Mutations at the interface of a nanobody with a putative quinol monooxygenase from Asaia

The starting design was a 116-residue nanobody (VHH) that sat against helices and strands of its target, a putative quinol monooxygenase from Asaia, mainly through CDR2 and CDR3. All structures and binding effects reported here were computed, and none was measured.

Target sequence: MRKRSDSGPSPKRRIFLSAKSCVSAIVTVADDHHSACCTLLRDIAVLARQDAGCLRFVVYEDRENRGRFAINEEWEDEVSLQHHLETDHVLKVFDEIGKLGGKIENMWCAIVE

Starting nanobody: QVQLQESGGGLVQAGGSLRLSCVASGRTISNDLNVWFRQAPGKERKFVAAIIDRFTFYAESVKGRFTISRDNAKNTVHLQMNSLKPEDTAVYYCHSWDLSEGKKYWGKGTQVTVSS

A model of the two together, with the target as the first chain:
Amino acid sequence: MRKRSDSGPSPKRRIFLSAKSCVSAIVTVADDHHSACCTLLRDIAVLARQDAGCLRFVVYEDRENRGRFAINEEWEDEVSLQHHLETDHVLKVFDEIGKLGGKIENMWCAIVE
Amino acid sequence: QVQLQESGGGLVQAGGSLRLSCVASGRTISNDLNVWFRQAPGKERKFVAAIIDRFTFYAESVKGRFTISRDNAKNTVHLQMNSLKPEDTAVYYCHSWDLSEGKKYWGKGTQVTVSS
């Protein structure tokens, strides 16, 4: 969801906010924690898709490495991603993955057009 | 050996400002989730502010008054604290979470005291 300040944005304003903000992350947990992590990531995907400006939020599990997950996110702009990252459900996911001894590798991306 | 060293604490009157610094040695912290926590006497350690990549986060009680930033060239995280209140009195701790390795590091803390 865009802020009210975007009522008819100018070309220059669009250029400053032109790139969608994307995240590509790998989450890895030990095999005996795979089920807990899967539930956690499924739950965050449901909540994240309701966050304003979420265009895509998909979770995959590596077929050959149980407990290794890819998360690909696409957000309307940086402001939308910032607000998503501030939510309680994101903070809780980071906390819970940490408790599982999980590893998180984030790539903060722009779309290659 | 990874170490986080806080500095910049001290005594200041209400309404004043302080700038805290956390210098890391032994590893680069620019890719970490870097956090400031604080602990008032007899209270639980509480979240103050965090930075990851270009994104910053603040506890509601400090929004608009505190600013977290990172100077990657100096391997340092800062907390600019303005409009200080007696309620901000606490030991402030620097925390770095290496998300890719699942490792967490803590500084020893720096005292901030805000007098009325």

Numbering is sequential along each chain rather than by an antibody scheme. In CDR2, I52 and D53 lay against target W108, R54 paired with target E78, and F55, T56 and F57 covered the helical stretch from target L81 to E86. L33 in CDR1 and W97 and L99 in CDR3 gathered around target F94, while the backbone of L99 and S100 hydrogen-bonded to the strand at target I104. Each new design was made from, and compared with, the best one so far, called the reference.

The first design combined I52L, R54K and L99F. I52 had touched target W108, R54 had formed a salt bridge with target E78, and L99 had rested on target F94 and I104. This binder was predicted to bind far less avidly than the reference. It adopted no reliable pose, and the loss could not be assigned to any one mutation.

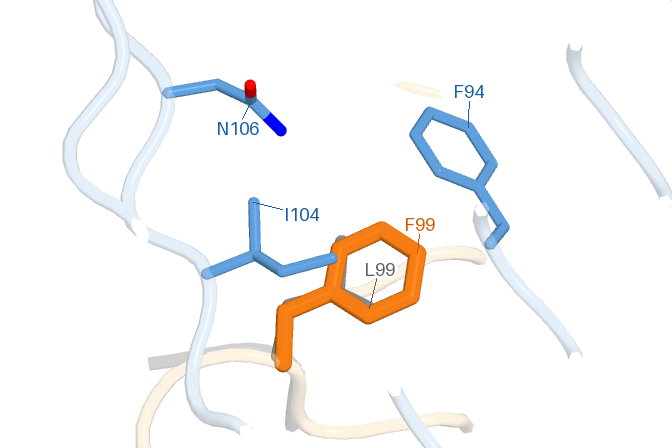
L99F near target F94, I104 and N106, with the old side chain in gray, the new one in orange and target residues in blue. Only one of the repeated predictions is pictured each time, with dashes for its possible hydrogen bonds; the text counts only contacts that most of the models share.

R54L alone replaced the arginine paired with target E78. It lowered predicted affinity sharply, and again no dependable pose emerged. A shorter, purely hydrophobic side chain was probably a poor match beside the acidic glutamate.

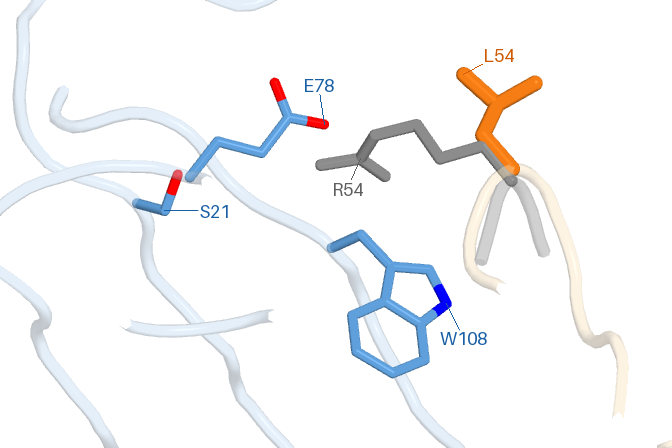
R54L near target S21, E78 and W108.

F57I changed a CDR2 ring that lay on target L85 and E86. The computed affinity it conferred exceeded that of the reference. I57 kept those contacts and also touched target L91, suggesting that a compact aliphatic side chain fitted among the leucines better than a flat ring. This design became the reference.

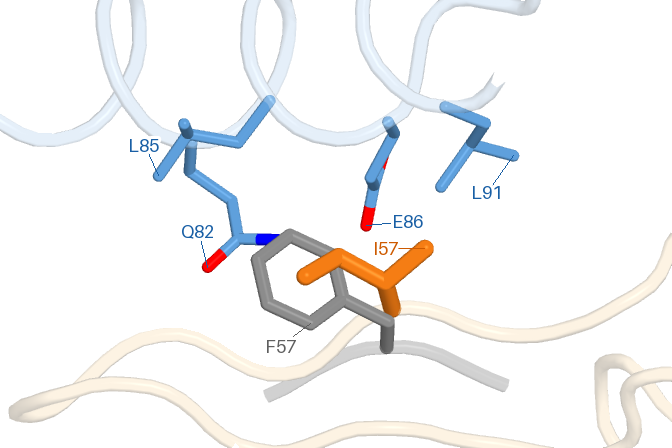
F57I near target Q82, L85, E86 and L91.

R54N was made next. In the new reference, R54 hydrogen-bonded to target S21 as well as pairing with target E78. In terms of predicted binding, the mutation made the binder far inferior. N54 held no stable contact with the target, presumably because asparagine, although polar, was too short to reach it.

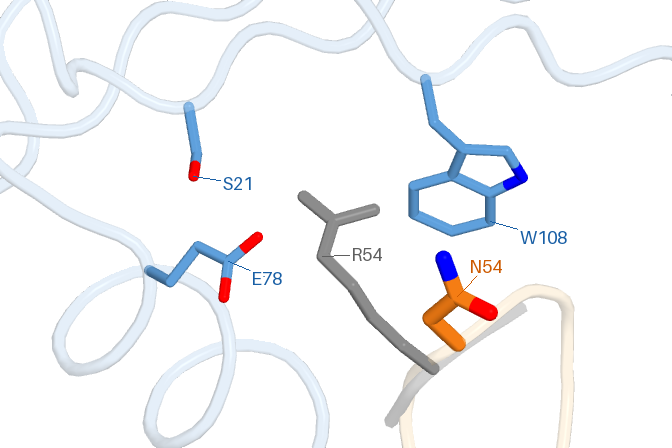
R54N near target S21, E78 and W108.

R54S put a small hydroxyl side chain in place of the same arginine, the partner of target S21 and E78. This binder was expected to bind much less avidly than the reference. S54 also made no lasting contact, consistent with a need for length at this position. R54 was retained.

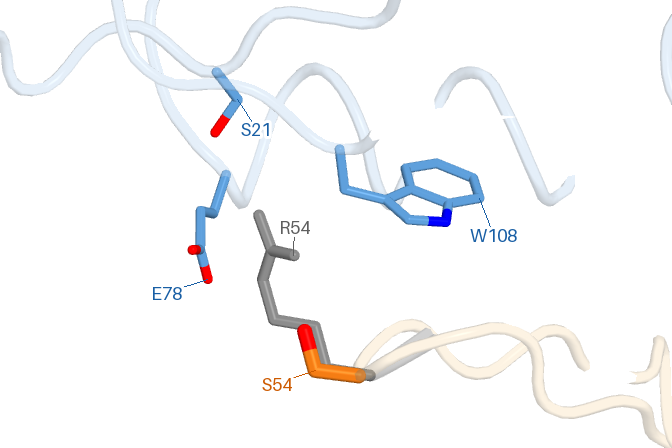
R54S near target S21, E78 and W108.

I52L and T56R were then introduced together. I52 had touched target W108, and the backbone of T56 had hydrogen-bonded to target Q82. The pair raised predicted affinity. L52 reached target F94 as well as W108, R56 kept the backbone bond, and binder K104 came to rest on target G98. Leucine bridging the aromatic residues was a plausible source of the gain, although neither mutation was tested alone. Both were carried forward in the new reference.

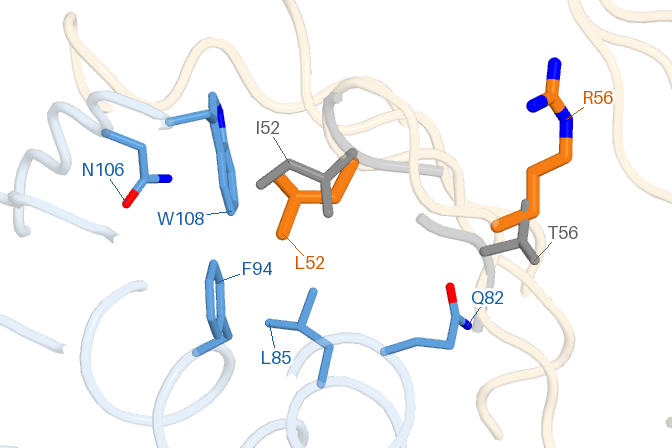
I52L and T56R near target Q82, L85, F94, N106 and W108.

R56T and I57F restored two starting residues. R56 had bonded to target Q82 through its backbone, and I57 had lain on target L85 and E86. The modelled affinity of this design trailed that of the reference. The local contacts survived, but binder L33 lost target F94, framework F47 lost target L91, and binder F55 lost target E78. The bulkier ring may have shifted how the nanobody sat, though the two reversions were not separated here.

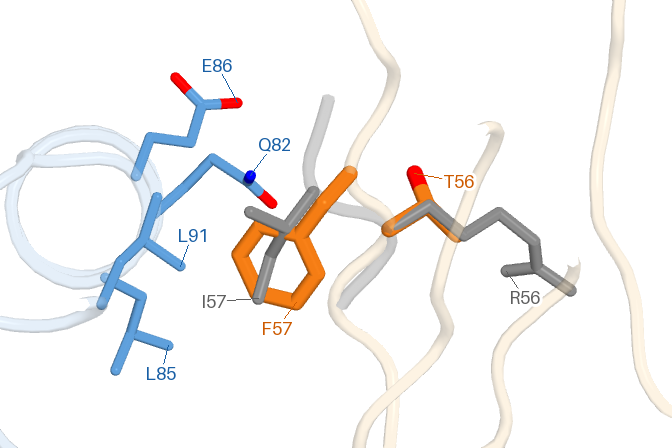
I57F and R56T near target Q82, L85, E86 and L91.

L99A shortened a CDR3 residue that leaned on target I104 and shared a backbone hydrogen bond with it. For binding the target, this was predicted to leave the nanobody far inferior to the reference. A99 kept both interactions, but the backbone bond from binder S100 to target I104 disappeared, as did the bond from binder R54 to target S21. The leucine side chain may have helped hold CDR3 against the strand.

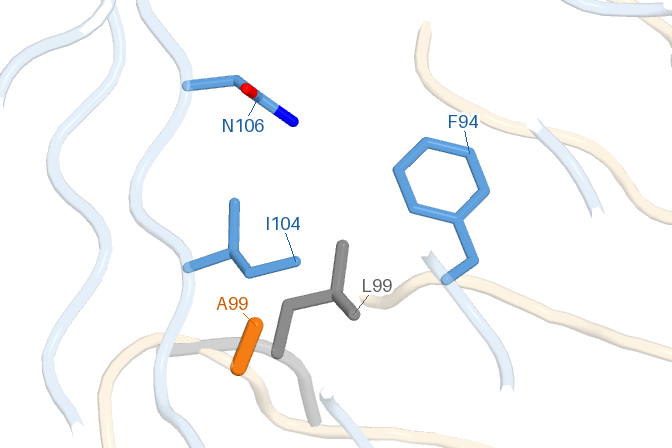
L99A near target F94, I104 and N106.

Another design carried R54G, I57F and W97F. R54 had engaged target S21 and E78, I57 had contacted target L85 and E86, and W97 had covered target F94 and G98. The binder was expected to bind far less avidly than the reference, and no convincing pose was found. Losing the side chain at 54 was a likely contributor, given the earlier substitutions there, but the individual effects were unresolved.

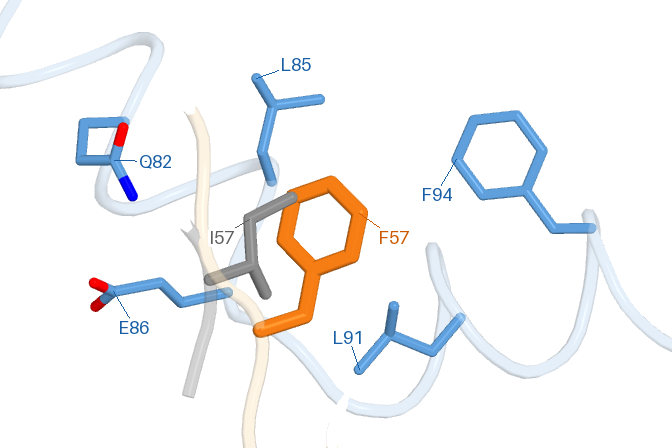
I57F near target Q82, L85, E86, L91 and F94.

L52V trimmed the leucine that spanned target F94 and W108. It greatly reduced predicted affinity. V52 touched only W108, and binder F55 lost its contact with target E78. Valine, which is shorter and branches next to the backbone, apparently could not fill the space between the aromatic rings. L52 stayed.

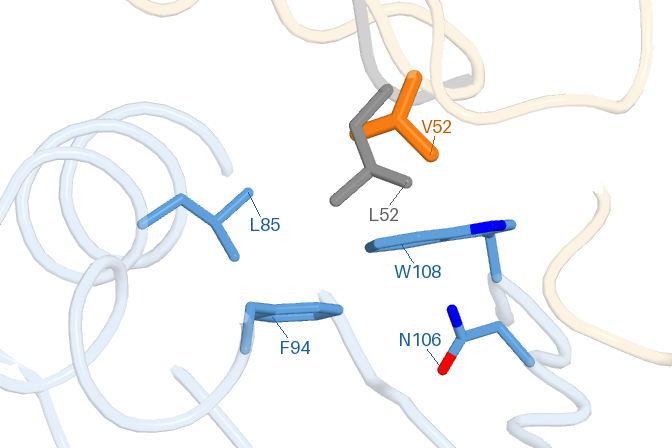
L52V near target L85, F94, N106 and W108.

L33M, R54Q and G102A were applied together. L33 had rested on target F94, R54 had bonded to target S21 and E78, and binder G102 had only grazed target G102 and K103. The computed affinity of the combination exceeded that of the reference, which it replaced. M33 remained on target F94, A102 settled against target K103, Q54 lay on target W108, and binder D53 gained a hydrogen bond to that tryptophan. The salt bridge to E78 was therefore dispensable in this setting. Glutamine, longer than asparagine or serine and more polar than leucine, may have offered another way to fill the site, but no single mutation could be credited.

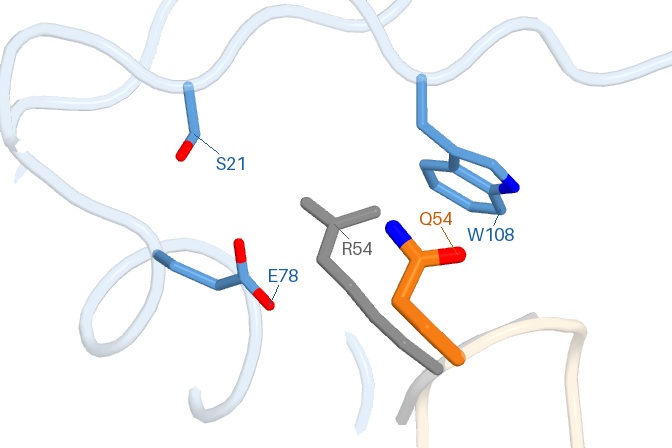
R54Q near target S21, E78 and W108.

W97F reduced the CDR3 ring that now lay across target F94, G98 and I104. In predicted binding, it made the nanobody inferior to the reference. F97 retained only G98, and binder K104 lost its hydrogen bond to the backbone of that glycine. New contacts formed, from binder L99 to target F94, from A102 to target G101, and a salt bridge from K104 to target D95, but they did not compensate. The broad indole seemed better able to span the helix and the strand.

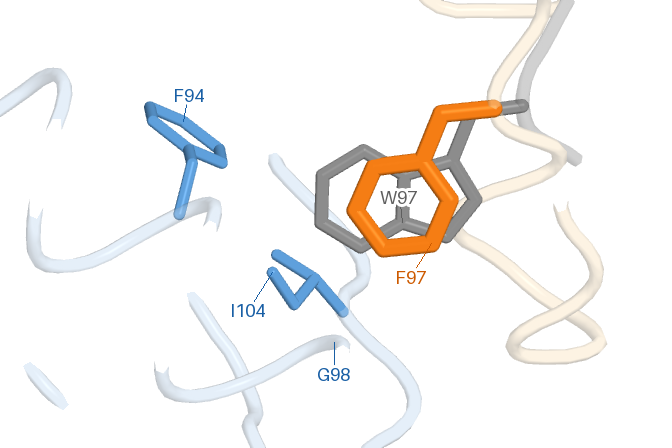
W97F near target F94, G98 and I104.

K104N replaced the binder lysine that lay on target G98 and hydrogen-bonded to its backbone. This binder was predicted to bind about as avidly as the reference. N104 made no persistent target contact, so the lysine's interactions probably contributed little. The mutation was not carried forward.

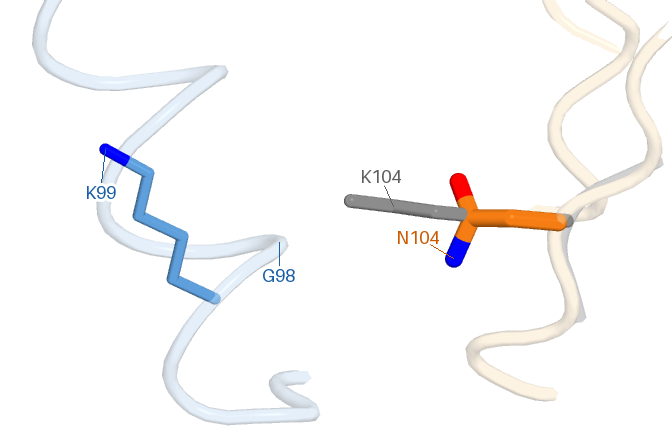
K104N near target G98 and K99.

Y58H altered a CDR2 residue whose backbone hydrogen-bonded to target E86. It left predicted affinity essentially unchanged. H58 kept the bond, as was reasonable for an interaction that did not involve the side chain. The reference retained Y58.

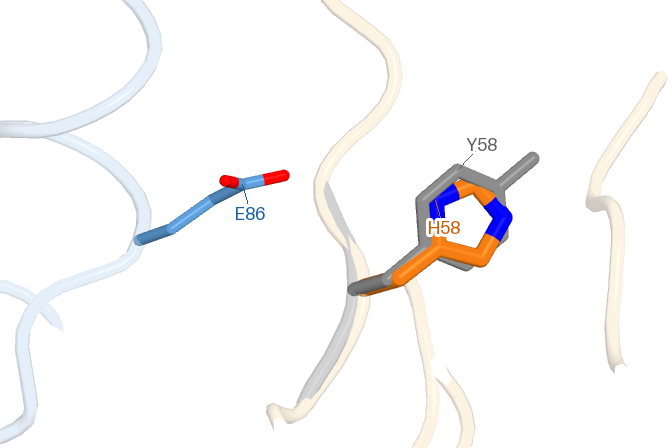
Y58H near target E86.

F55N exchanged the phenylalanine nestled among target E78, L81, Q82, L85 and W108 for a small amide. The modelled affinity fell far short of that of the reference, and the binder had no well-defined pose. Asparagine presumably could not replace the broad nonpolar surface that the ring presented to the leucines and tryptophan.

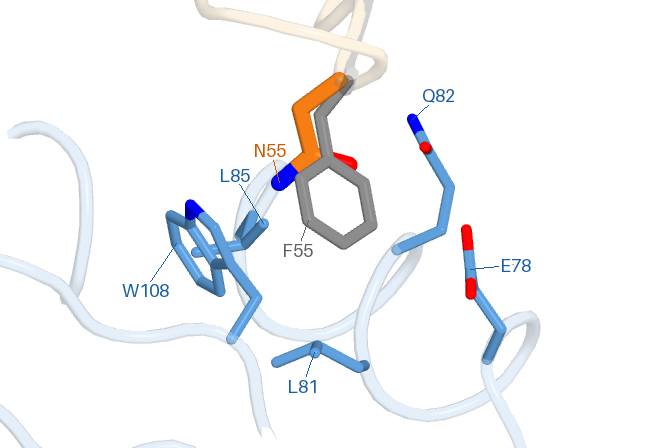
F55N, laid onto the earlier design's pose, near target E78, L81, Q82, L85 and W108.

I57F was tested on its own, replacing the isoleucine on target L85 and E86. It was predicted to make the nanobody a far poorer binder than the reference. F57 touched the same residues, but the hydrogen bonds from binder Y58 to target E86 and from binder K104 to target G98 were lost. This agreed with the earlier gain from F57I and suggested that the ring disturbed the seating of the wider interface.

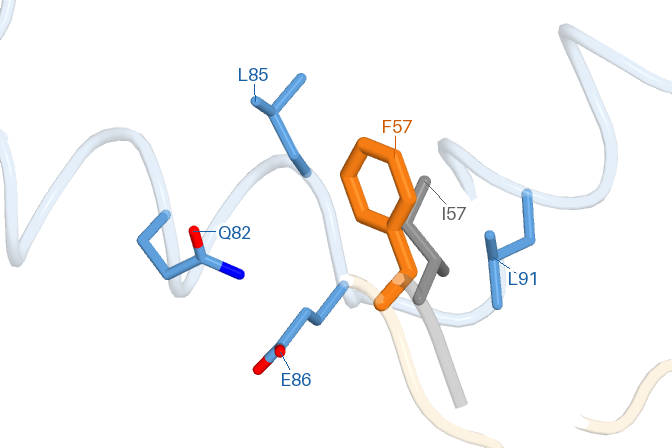
I57F near target Q82, L85, E86 and L91.

L52A was paired with F55H. L52 had bridged target F94 and W108, and F55 had filled the site between W108 and the target helix bearing L81 and L85. This binder was expected to bind much less avidly than the reference, and its pose could not be placed with confidence. Both mutations removed hydrophobic surface at positions already shown to be sensitive, so either or both may have been responsible.

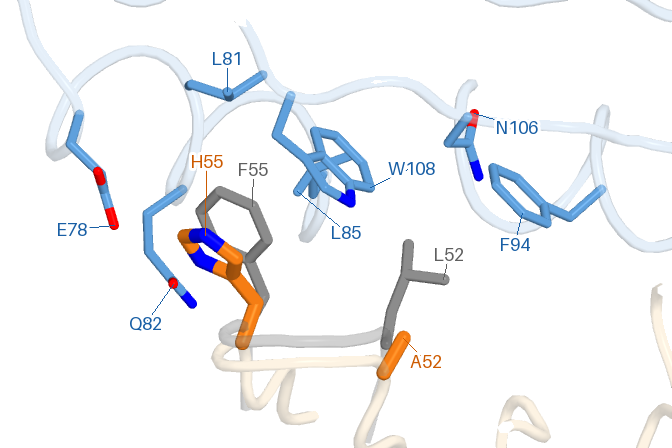
F55H and L52A, laid onto the earlier design's pose, near target E78, L81, Q82, L85, F94, N106 and W108.

D53R, F55T and W97F were combined. D53 had touched and hydrogen-bonded to target W108, F55 had sat between that residue and the neighboring helix, and W97 had covered target F94, G98 and I104. Together the mutations lowered predicted affinity steeply and left no reliable pose. Shrinking both aromatic side chains could plausibly account for this, so the effect of the charge reversal at 53 remained unknown.

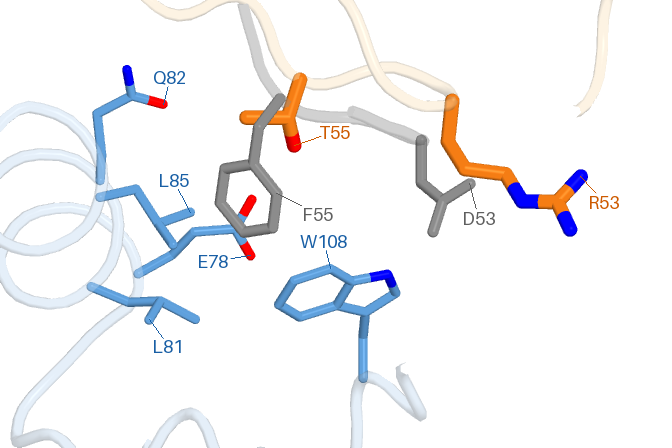
F55T and D53R, laid onto the earlier design's pose, near target E78, L81, Q82, L85 and W108.

The best design overall carried L33M, I52L, R54Q, T56R, F57I and G102A. It was predicted to bind far better than the starting nanobody, with a confidently modelled interface that included framework contacts from F47 to target L91 and a salt bridge from K63 to target E86.

Final nanobody: QVQLQESGGGLVQAGGSLRLSCVASGRTISNDMNVWFRQAPGKERKFVAAILDQFRIYAESVKGRFTISRDNAKNTVHLQMNSLKPEDTAVYYCHSWDLSEAKKYWGKGTQVTVSS

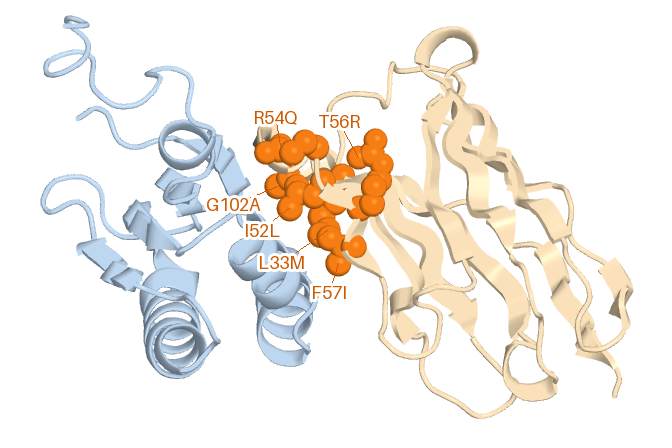
The whole final complex, with the target in pale blue, the binder in pale orange and side chains that differ from the start as orange spheres.

Taken together, the predictions favored a binder that covered the target's hydrophobic surface at L81, L85, F94, I104 and W108 with closely fitted side chains from CDR2 and CDR3. On the binder, they favored phenylalanine at 55 between the helix and target W108, leucine at 52 reaching both target F94 and W108, isoleucine at 57 against target L85, tryptophan at 97 across helix and strand, and leucine at 99 beside the backbone pairing with target I104. Position 54 appeared to need a long, polar side chain, either arginine directed at target E78 or, in the company of M33 and A102, glutamine against target W108. Binder positions 58 and 104 tolerated the substitutions tried. The changes to avoid, by these predictions, were smaller or more polar residues at 52 and 55, smaller ones at 97 and 99, a short or purely hydrophobic residue at 54, and phenylalanine at 57.